The target is the tail terminator from Bifidobacterium.

Target sequence: MEPVRWPQHLRLVNQWIKDRTGYSPYTVLPEITELRARLPAVRTSLSPSGTLGVVERSASVDIDLLAGSWKDMNPLIQTMDSCMAALAGNGNQYGYVDDVSGTAFSDVPFGDPAILRCTATFSLVMRPVNS

Starting minibinder: MDEWEKLMKKQYGKKRFKRFMKFTRLIVKAVYEAFKEKNPNLSKKELKKEFKKELKKWFKREGDYFTDLGIDYLVDDFYKNQ

Folding the sequences together gives this model.
């Protein structure tokens, strides 16, 4: 029996966001001077792994949105909500996603008060891919 | 009032800032304890200096930048409560 491989969900999500919105998410944020110059920005990171199943796998991605004002943040929230909702039933070279659910983006204080941060967690239901 | 504290309270209000600091203090303490364990031979003065650098790096890795004033505030707050 061939070994089962699971998609790399962070790479999947980063590519999806790039292709659909034009934002290239950061996994590690740049230095603060560059970050400020590149706002608005998107950061993605892994959440703890979901449950493993023979047929399906649940995995989580945290998405941080960074902007200098609510004028820039509000459209970014709407864009990202639409982008992630559309991932359900779609995929790319890194895998296929059966379903997406997420928390609402909520305002979370950032250690630089000139930068707004909103964060949400998205759970992906995925199928194994051939190795 | 500390300038970083003033700016944070202006942005988020006193209640949200207090909640933010309650959470952040737990992180600062955990980072300190792990850092001290890894660096048992540093003097008290060296440990504070190197902890400040480590704390800034730690927040950057977690996607939580603090300004230099913010890091100074967090470290000063931590040492006042030792």
């Amino acid at each position: 029996m061939e070994p089962v491989r699971w998609p790399q969900h962070l790479r999947l999500v980063n590519q999806w966001i790039k292709d659909r919105t034009g934002y290239s998410p950061y996994t590690v944020l740049p230095e603060i001077t560059e970050l400020r110059a590149r706002l608005p920005a998107v950061r993605t990171s892994l959440s703890p792994s979901g449950t493993l199943g023979v047929v399906e796998r649940s995995a989580s991605v945290d998405i941080d949105l960074l902007a200098g004002s609510w004028k820039d943040m509000n459209p970014l929230i709407q864009t990202m909500d639409s982008c992630m909702a559309a991932l359900a039933g779609n995929g790319n070279q890194y895998g296929y996603v059966d379903d997406v659910s997420g928390t609402a983006f909520s305002d979370v204080p950032f250690g630089d008060p000139a930068i707004l941060r909103c964060t949400a967690t998205f759970s992906l239901v995925m199928r194994p891919v051939n190795s | 009032m500390d300038e970083w504290e003033k700016l944070m309270k202006k942005q988020y209000g006193k209640k949200r800032f207090k909640r933010f600091m309650k959470f952040t203090r737990l992180i600062v303490k955990a980072v300190y304890e792990a850092f001290k364990e890894k660096n048992p031979n540093l003097s008290k003065k060296e440990l504070k200096k190197e902890f400040k650098k480590e704390l800034k790096k730690w927040f950057k890795r977690e996607g939580d930048y603090f300004t230099d004033l913010g890091i100074d505030y967090l470290v000063d707050d931590f040492y006042k409560n030792q």

All structures and binding outcomes here are computer predictions rather than measurements.

## Variant 1: Q11->M, E62->D

In the binder, Q11 of helix 1 grazed target P113 and L116, while E62 of helix 3 made a backbone hydrogen bond with target R43. The variant showed reduced predicted binding. It could not be placed reliably, so the cause remained unclear.

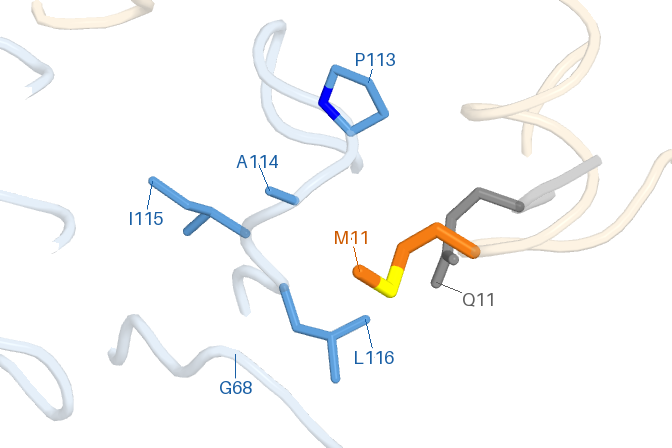
Q11->M near target P113 and L116, with the old side chain gray, the new one orange and target residues blue. In every panel, a dashed line is a polar contact in that particular model; the description keeps to bonds found in a majority of the models.

## Variant 2: D64->Q

Binder loop residue D64 formed a salt bridge with target R117. The mutation was predicted to enhance affinity greatly, and this became the parent sequence. Q64 lay against target F110 and hydrogen-bonded to the backbone of P109 and G111. Its longer, neutral amide can donate hydrogen bonds, which probably outweighed losing the salt bridge and some neighboring contacts.

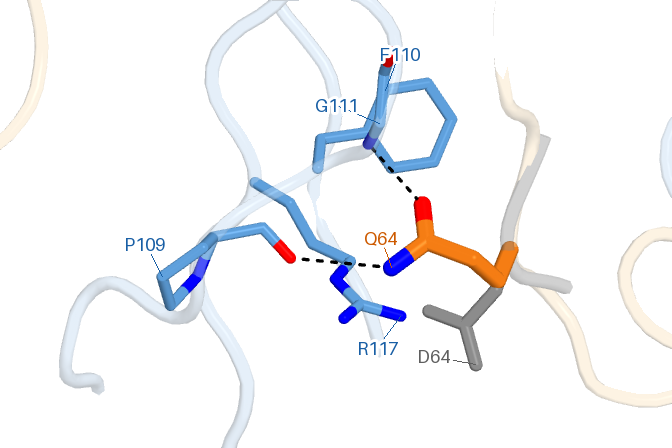
D64->Q with target P109, F110, G111 and R117.

## Variant 3: K60->V, F66->Q

K60 in helix 3 touched target P30 and paired with E31; F66 in the loop covered target G111. Next to the parent sequence, the variant was predicted to bind far worse. No dependable pose emerged, and losing either the charge or the ring could have been responsible.

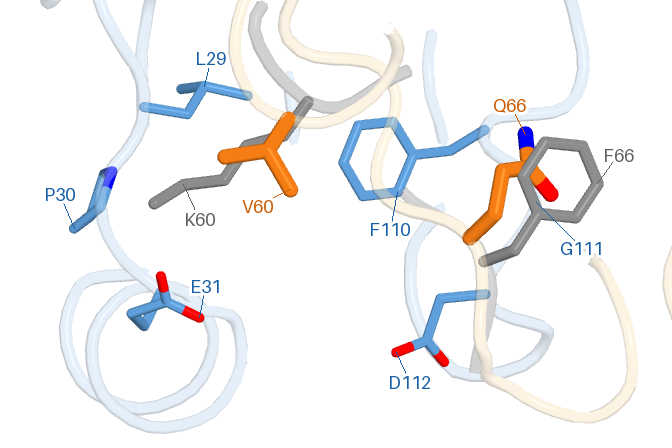
K60->V and F66->Q with target P30, E31 and G111.

## Variant 4: L7->E, Y12->F

In helix 1, L7 rested on target P113, while Y12 met target P109 and hydrogen-bonded to the F110 backbone. With both mutations, modelled binding worsened. The proline contacts survived, but F12 lacked the hydroxyl for the hydrogen bond. That loss, or a charge beside nonpolar P113, may explain the result.

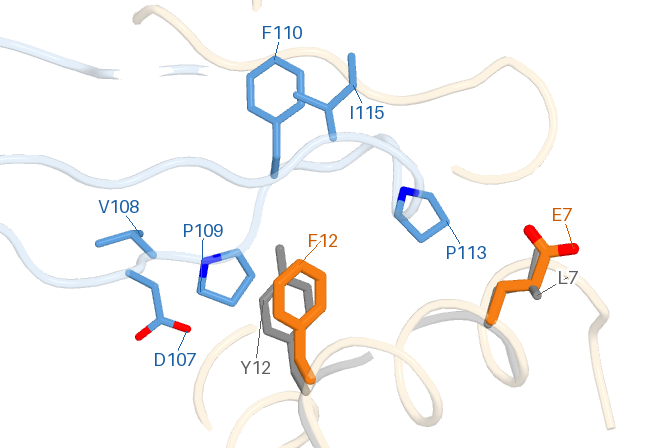
L7->E and Y12->F with target P109, F110 and P113.

## Variant 5: Y12->E

Here Y12, the partner of target P109 and F110, was changed alone. For predicted binding, this was strongly detrimental. The model found no convincing complex, plausibly because glutamate supplies neither a ring nor a hydrogen-bond donor.

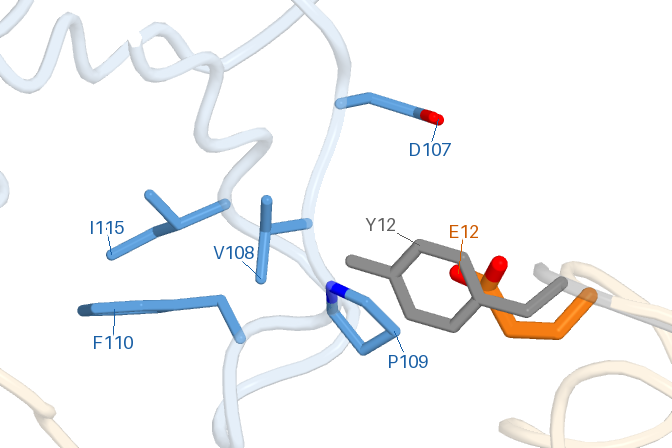
Y12->E laid onto the parent's pose, near target P109 and F110.

## Variant 6: R16->M, F66->R

R16 in helix 2 held target D107 through a salt bridge and a hydrogen bond to its backbone; F66 lay over target G111. The computed call was much weaker binding than the parent sequence. The pose was uncertain. Methionine cannot reproduce those polar contacts, though losing the ring may also have mattered.

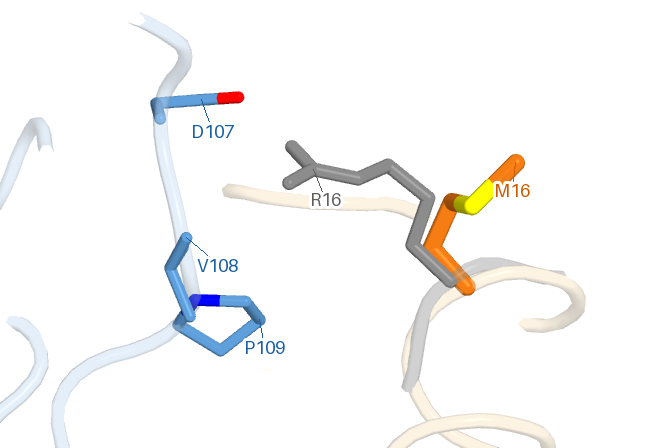
R16->M laid onto the parent's pose, near target D107 and P109.

## Variant 7: Q64->M, Y65->W

Q64 hydrogen-bonded to target P109 and G111. Its loop neighbor Y65 touched target I32, F110 and D112 and paired backbones with G111 and D112. The variant showed sharply reduced predicted binding. It had no trustworthy pose, perhaps owing to the missing amide or the bulkier ring.

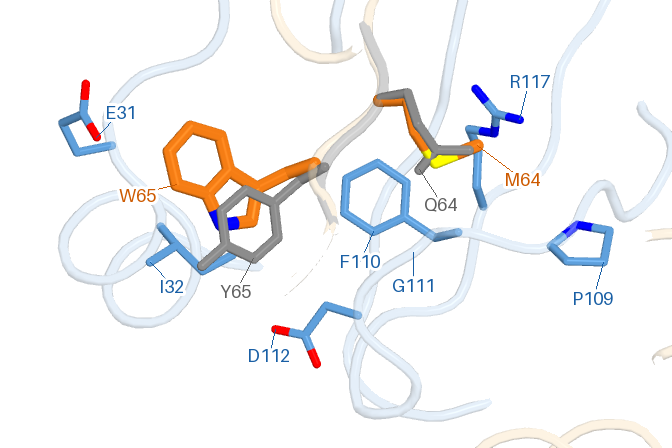
Q64->M and Y65->W with target I32, P109, F110, G111 and D112.

## Variant 8: Y65->R, I71->M

Y65 sat against target I32, F110 and D112, whereas I71 in helix 4 made no lasting contact. The pair was predicted to enhance affinity and was carried forward. R65 kept the backbone pairing, lay along target L29, I32 and F110, and hydrogen-bonded to the L29 and P30 backbone. These bonds may have helped, although M71, still without a steady contact, was not tested separately.

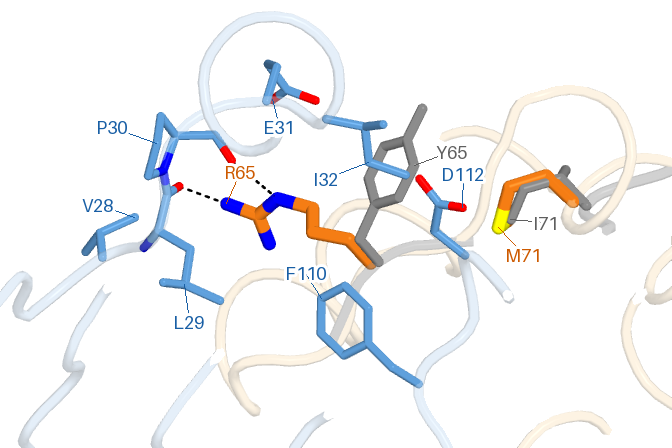
Y65->R and I71->M with target L29, P30, I32 and F110.

## Variant 9: W4->E, R16->Q

W4 in helix 1 hydrogen-bonded to the target G111 backbone, and R16 gripped target D107. Compared with the parent sequence, the variant was expected to bind far worse. Its placement was unresolved. Removing the indole donor and the positive charge together probably loosened both helices' hold.

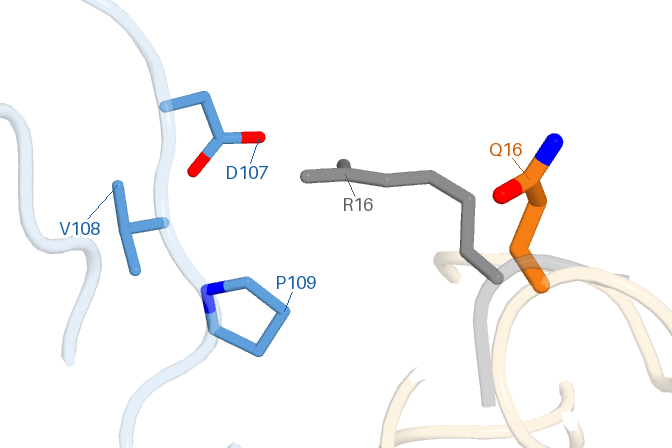
R16->Q laid onto the parent's pose, near target D107 and P109.

## Variant 10: M8->F

M8 in helix 1 leaned on target P113. With this mutation, modelled binding worsened greatly. F8 met target P109 instead; binder L7 lost target P113, and binder Y12 and Q64 lost hydrogen bonds to target F110 and P109, respectively. The rigid ring seemed to disturb a fit that flexible methionine allowed.

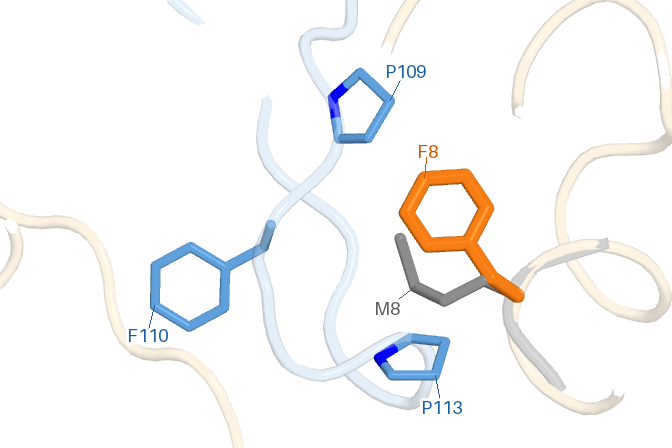
M8->F with target P109, F110 and P113.

## Variant 11: T24->V

T24 in helix 2 had no persistent target contact. For predicted binding, the mutation was roughly neutral, and it was not kept. V24 likewise found no partner. Binder K56 and R61 gained contacts with target E31 and R43, respectively, without evident benefit.

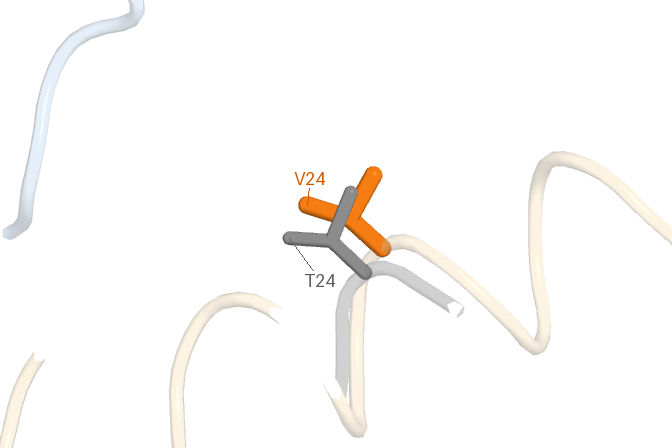
T24->V, with no target residue close enough to draw.

## Variant 12: E62->H, R65->A

E62 only brushed target R43, while R65 reached target L29, P30, I32 and F110. The computed call was improved binding, making this the parent sequence. H62 remained peripheral, and A65 retained target F110 and the backbone pairing with G111 and D112. Binder K60 moved from target V28 to L29, adding a backbone hydrogen bond, and binder K56 paired with target E31. Alanine may have made room for helix 3, but the mutations' effects were not separated.

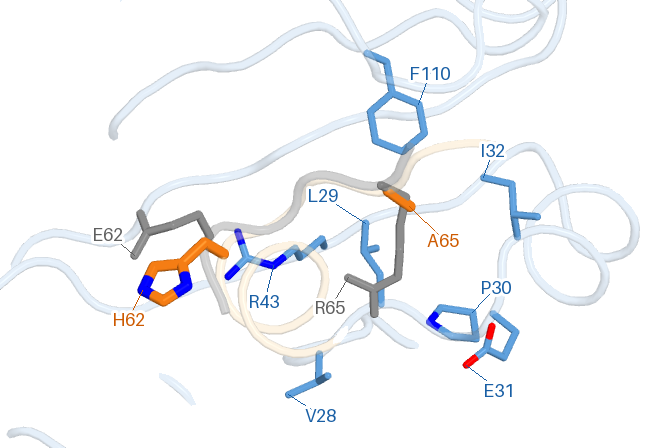
E62->H and R65->A with target L29, I32, R43 and F110.

## Variant 13: M8->F, N39->H

M8 still touched target P113; N39, in a binder loop, had no regular partner. The variant showed greatly reduced predicted binding. No reliable complex emerged, and the earlier result with F8 alone made it the likelier cause.

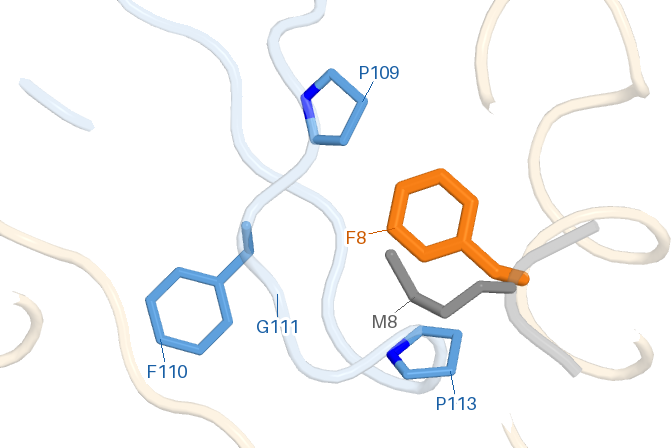
M8->F with target P109, F110, G111 and P113.

## Variant 14: M8->L, K60->W

M8 contacted target P113, and K60 engaged target L29 and E31. The pair was predicted to reduce affinity severely. L8 kept P113, but W60 merely rested against E31. The salt bridges from binder positions 56 and 60 disappeared, as did binder Y12's hydrogen bond. Lost charge pairing probably contributed, though branched leucine may also have fitted poorly.

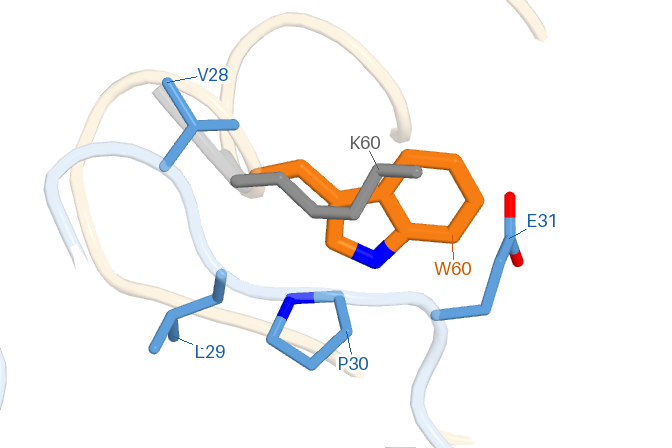
K60->W with target V28, L29, P30 and E31.

## Variant 15: K60->R, Q64->E

K60 bridged to target E31, and Q64 bonded to the target backbone at P109 and G111. The variant was predicted to bind about as well as the parent sequence, which was retained. R60 preserved the salt bridge and added a hydrogen bond to target L29. E64 exchanged the amide's bonds for a salt bridge with target R117. Gains and losses may have cancelled.

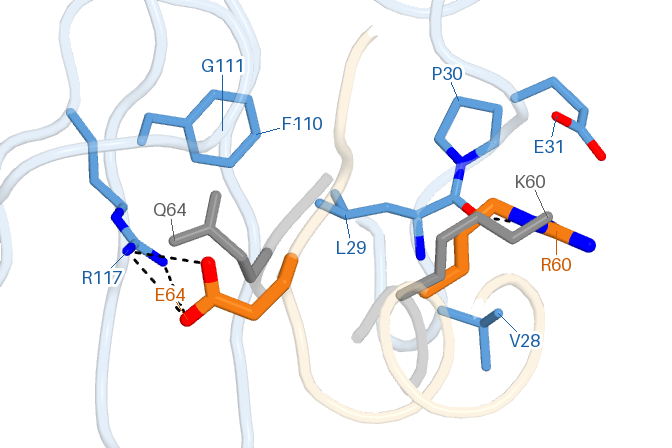
K60->R and Q64->E with target L29, E31, G111 and R117.

## Variant 16: A65->L, F66->H

A65 touched target F110, and F66 covered target G111. Here modelled binding worsened. H66 kept its contact, while L65 reached target L29 and I32 but lost the backbone bond to D112. Binder K60 lost target L29 and binder K56 lost target E31, suggesting that leucine crowded helix 3, although histidine could share the blame.

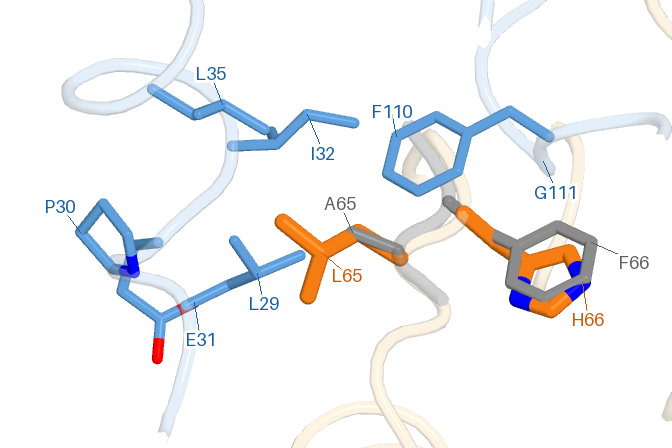
A65->L and F66->H with target L29, I32, F110 and G111.

## Variant 17: F20->Y, F66->L

F20 in helix 2 sat against target P109, and F66 against target G111. For predicted binding, the pair was highly detrimental. The binder could not be positioned with confidence. A flat ring may suit exposed glycine backbone better than leucine does, but the added hydroxyl at 20 was another possible cause.

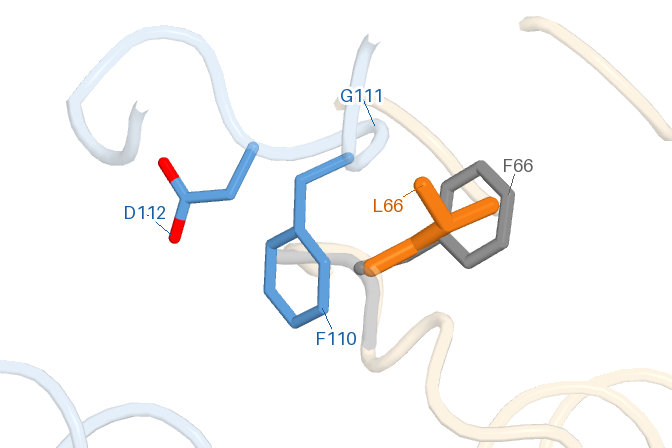
F66->L with target F110, G111 and D112.

## Variant 18: R61->F, A65->K

R61 in helix 3 touched target V28 and made a backbone hydrogen bond with R43; A65 met target F110. The computed call was weakened binding. F61 only skimmed R43. K65 spread across target L29 through I32 and paired with E31, while binder K56 and K60 lost their respective holds on E31 and L29. The new lysine may simply have competed with them.

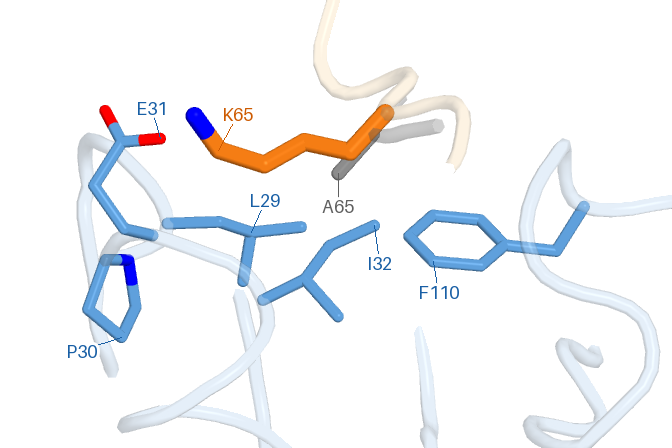
A65->K with target L29, P30, E31, I32 and F110.

## Variant 19: K56->Q, Q64->L

K56 in helix 3 paired with target E31, and Q64 hydrogen-bonded to target P109 and G111. The variant showed much reduced predicted binding. Q56 hardly reached E31, L64 kept only target F110, and binder T67 lost its backbone bond to target G111. Nonpolar contact apparently could not replace these polar links.

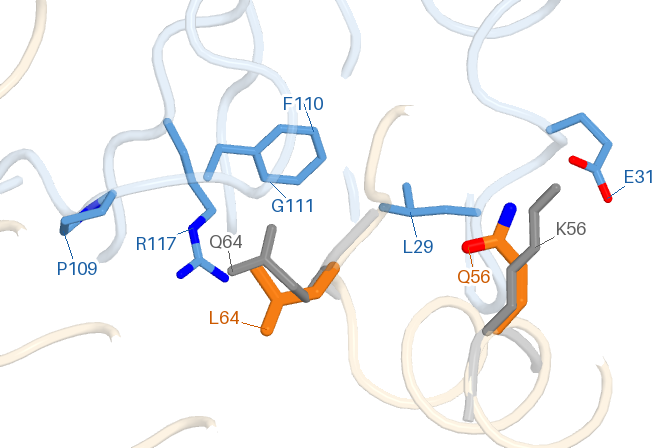
K56->Q and Q64->L with target E31, P109, F110 and G111.

## What this target wants

The best design was variant 12, carrying E62->H, D64->Q, Y65->A and I71->M relative to the start. Its interface was modelled confidently, and its predicted binding was far better than the starting design's.

Final sequence: MDEWEKLMKKQYGKKRFKRFMKFTRLIVKAVYEAFKEKNPNLSKKELKKEFKKELKKWFKRHGQAFTDLGMDYLVDDFYKNQ

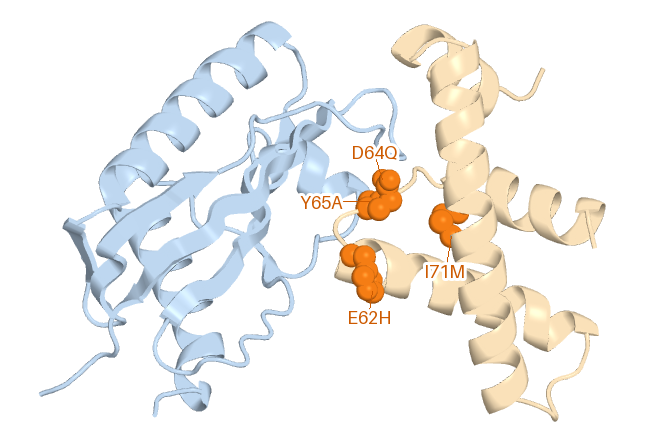
The final complex, with the target pale blue, the binder pale orange and the changed side chains as orange spheres.

The predictions favor a binder that clasps the target's D107 to P113 loop, combining hydrogen bonds to its backbone with nonpolar cover for its prolines. On the binder, that means donors at W4 and Y12, L7 and flexible M8 against target P113, F20 against P109, and positive R16 beside D107.

In the binder loop, glutamine at 64 had the clearest support, although glutamate was tolerated alongside R60. Position 65 paired with target G111 and D112 through its backbone, so alanine sufficed, and phenylalanine remained the preferred cover for G111 at 66. On helix 3, the predictions favor positive residues at 56 and 60 facing target E31, with R61 beside target V28 and R43.

They disfavor phenylalanine at 8, glutamate at 12 and, more tentatively because the mutations came in pairs, nonpolar residues at 60 or 64, an uncharged residue at 16 and replacement of F66. Extra contacts from a larger side chain at 65 did not ensure better predicted binding.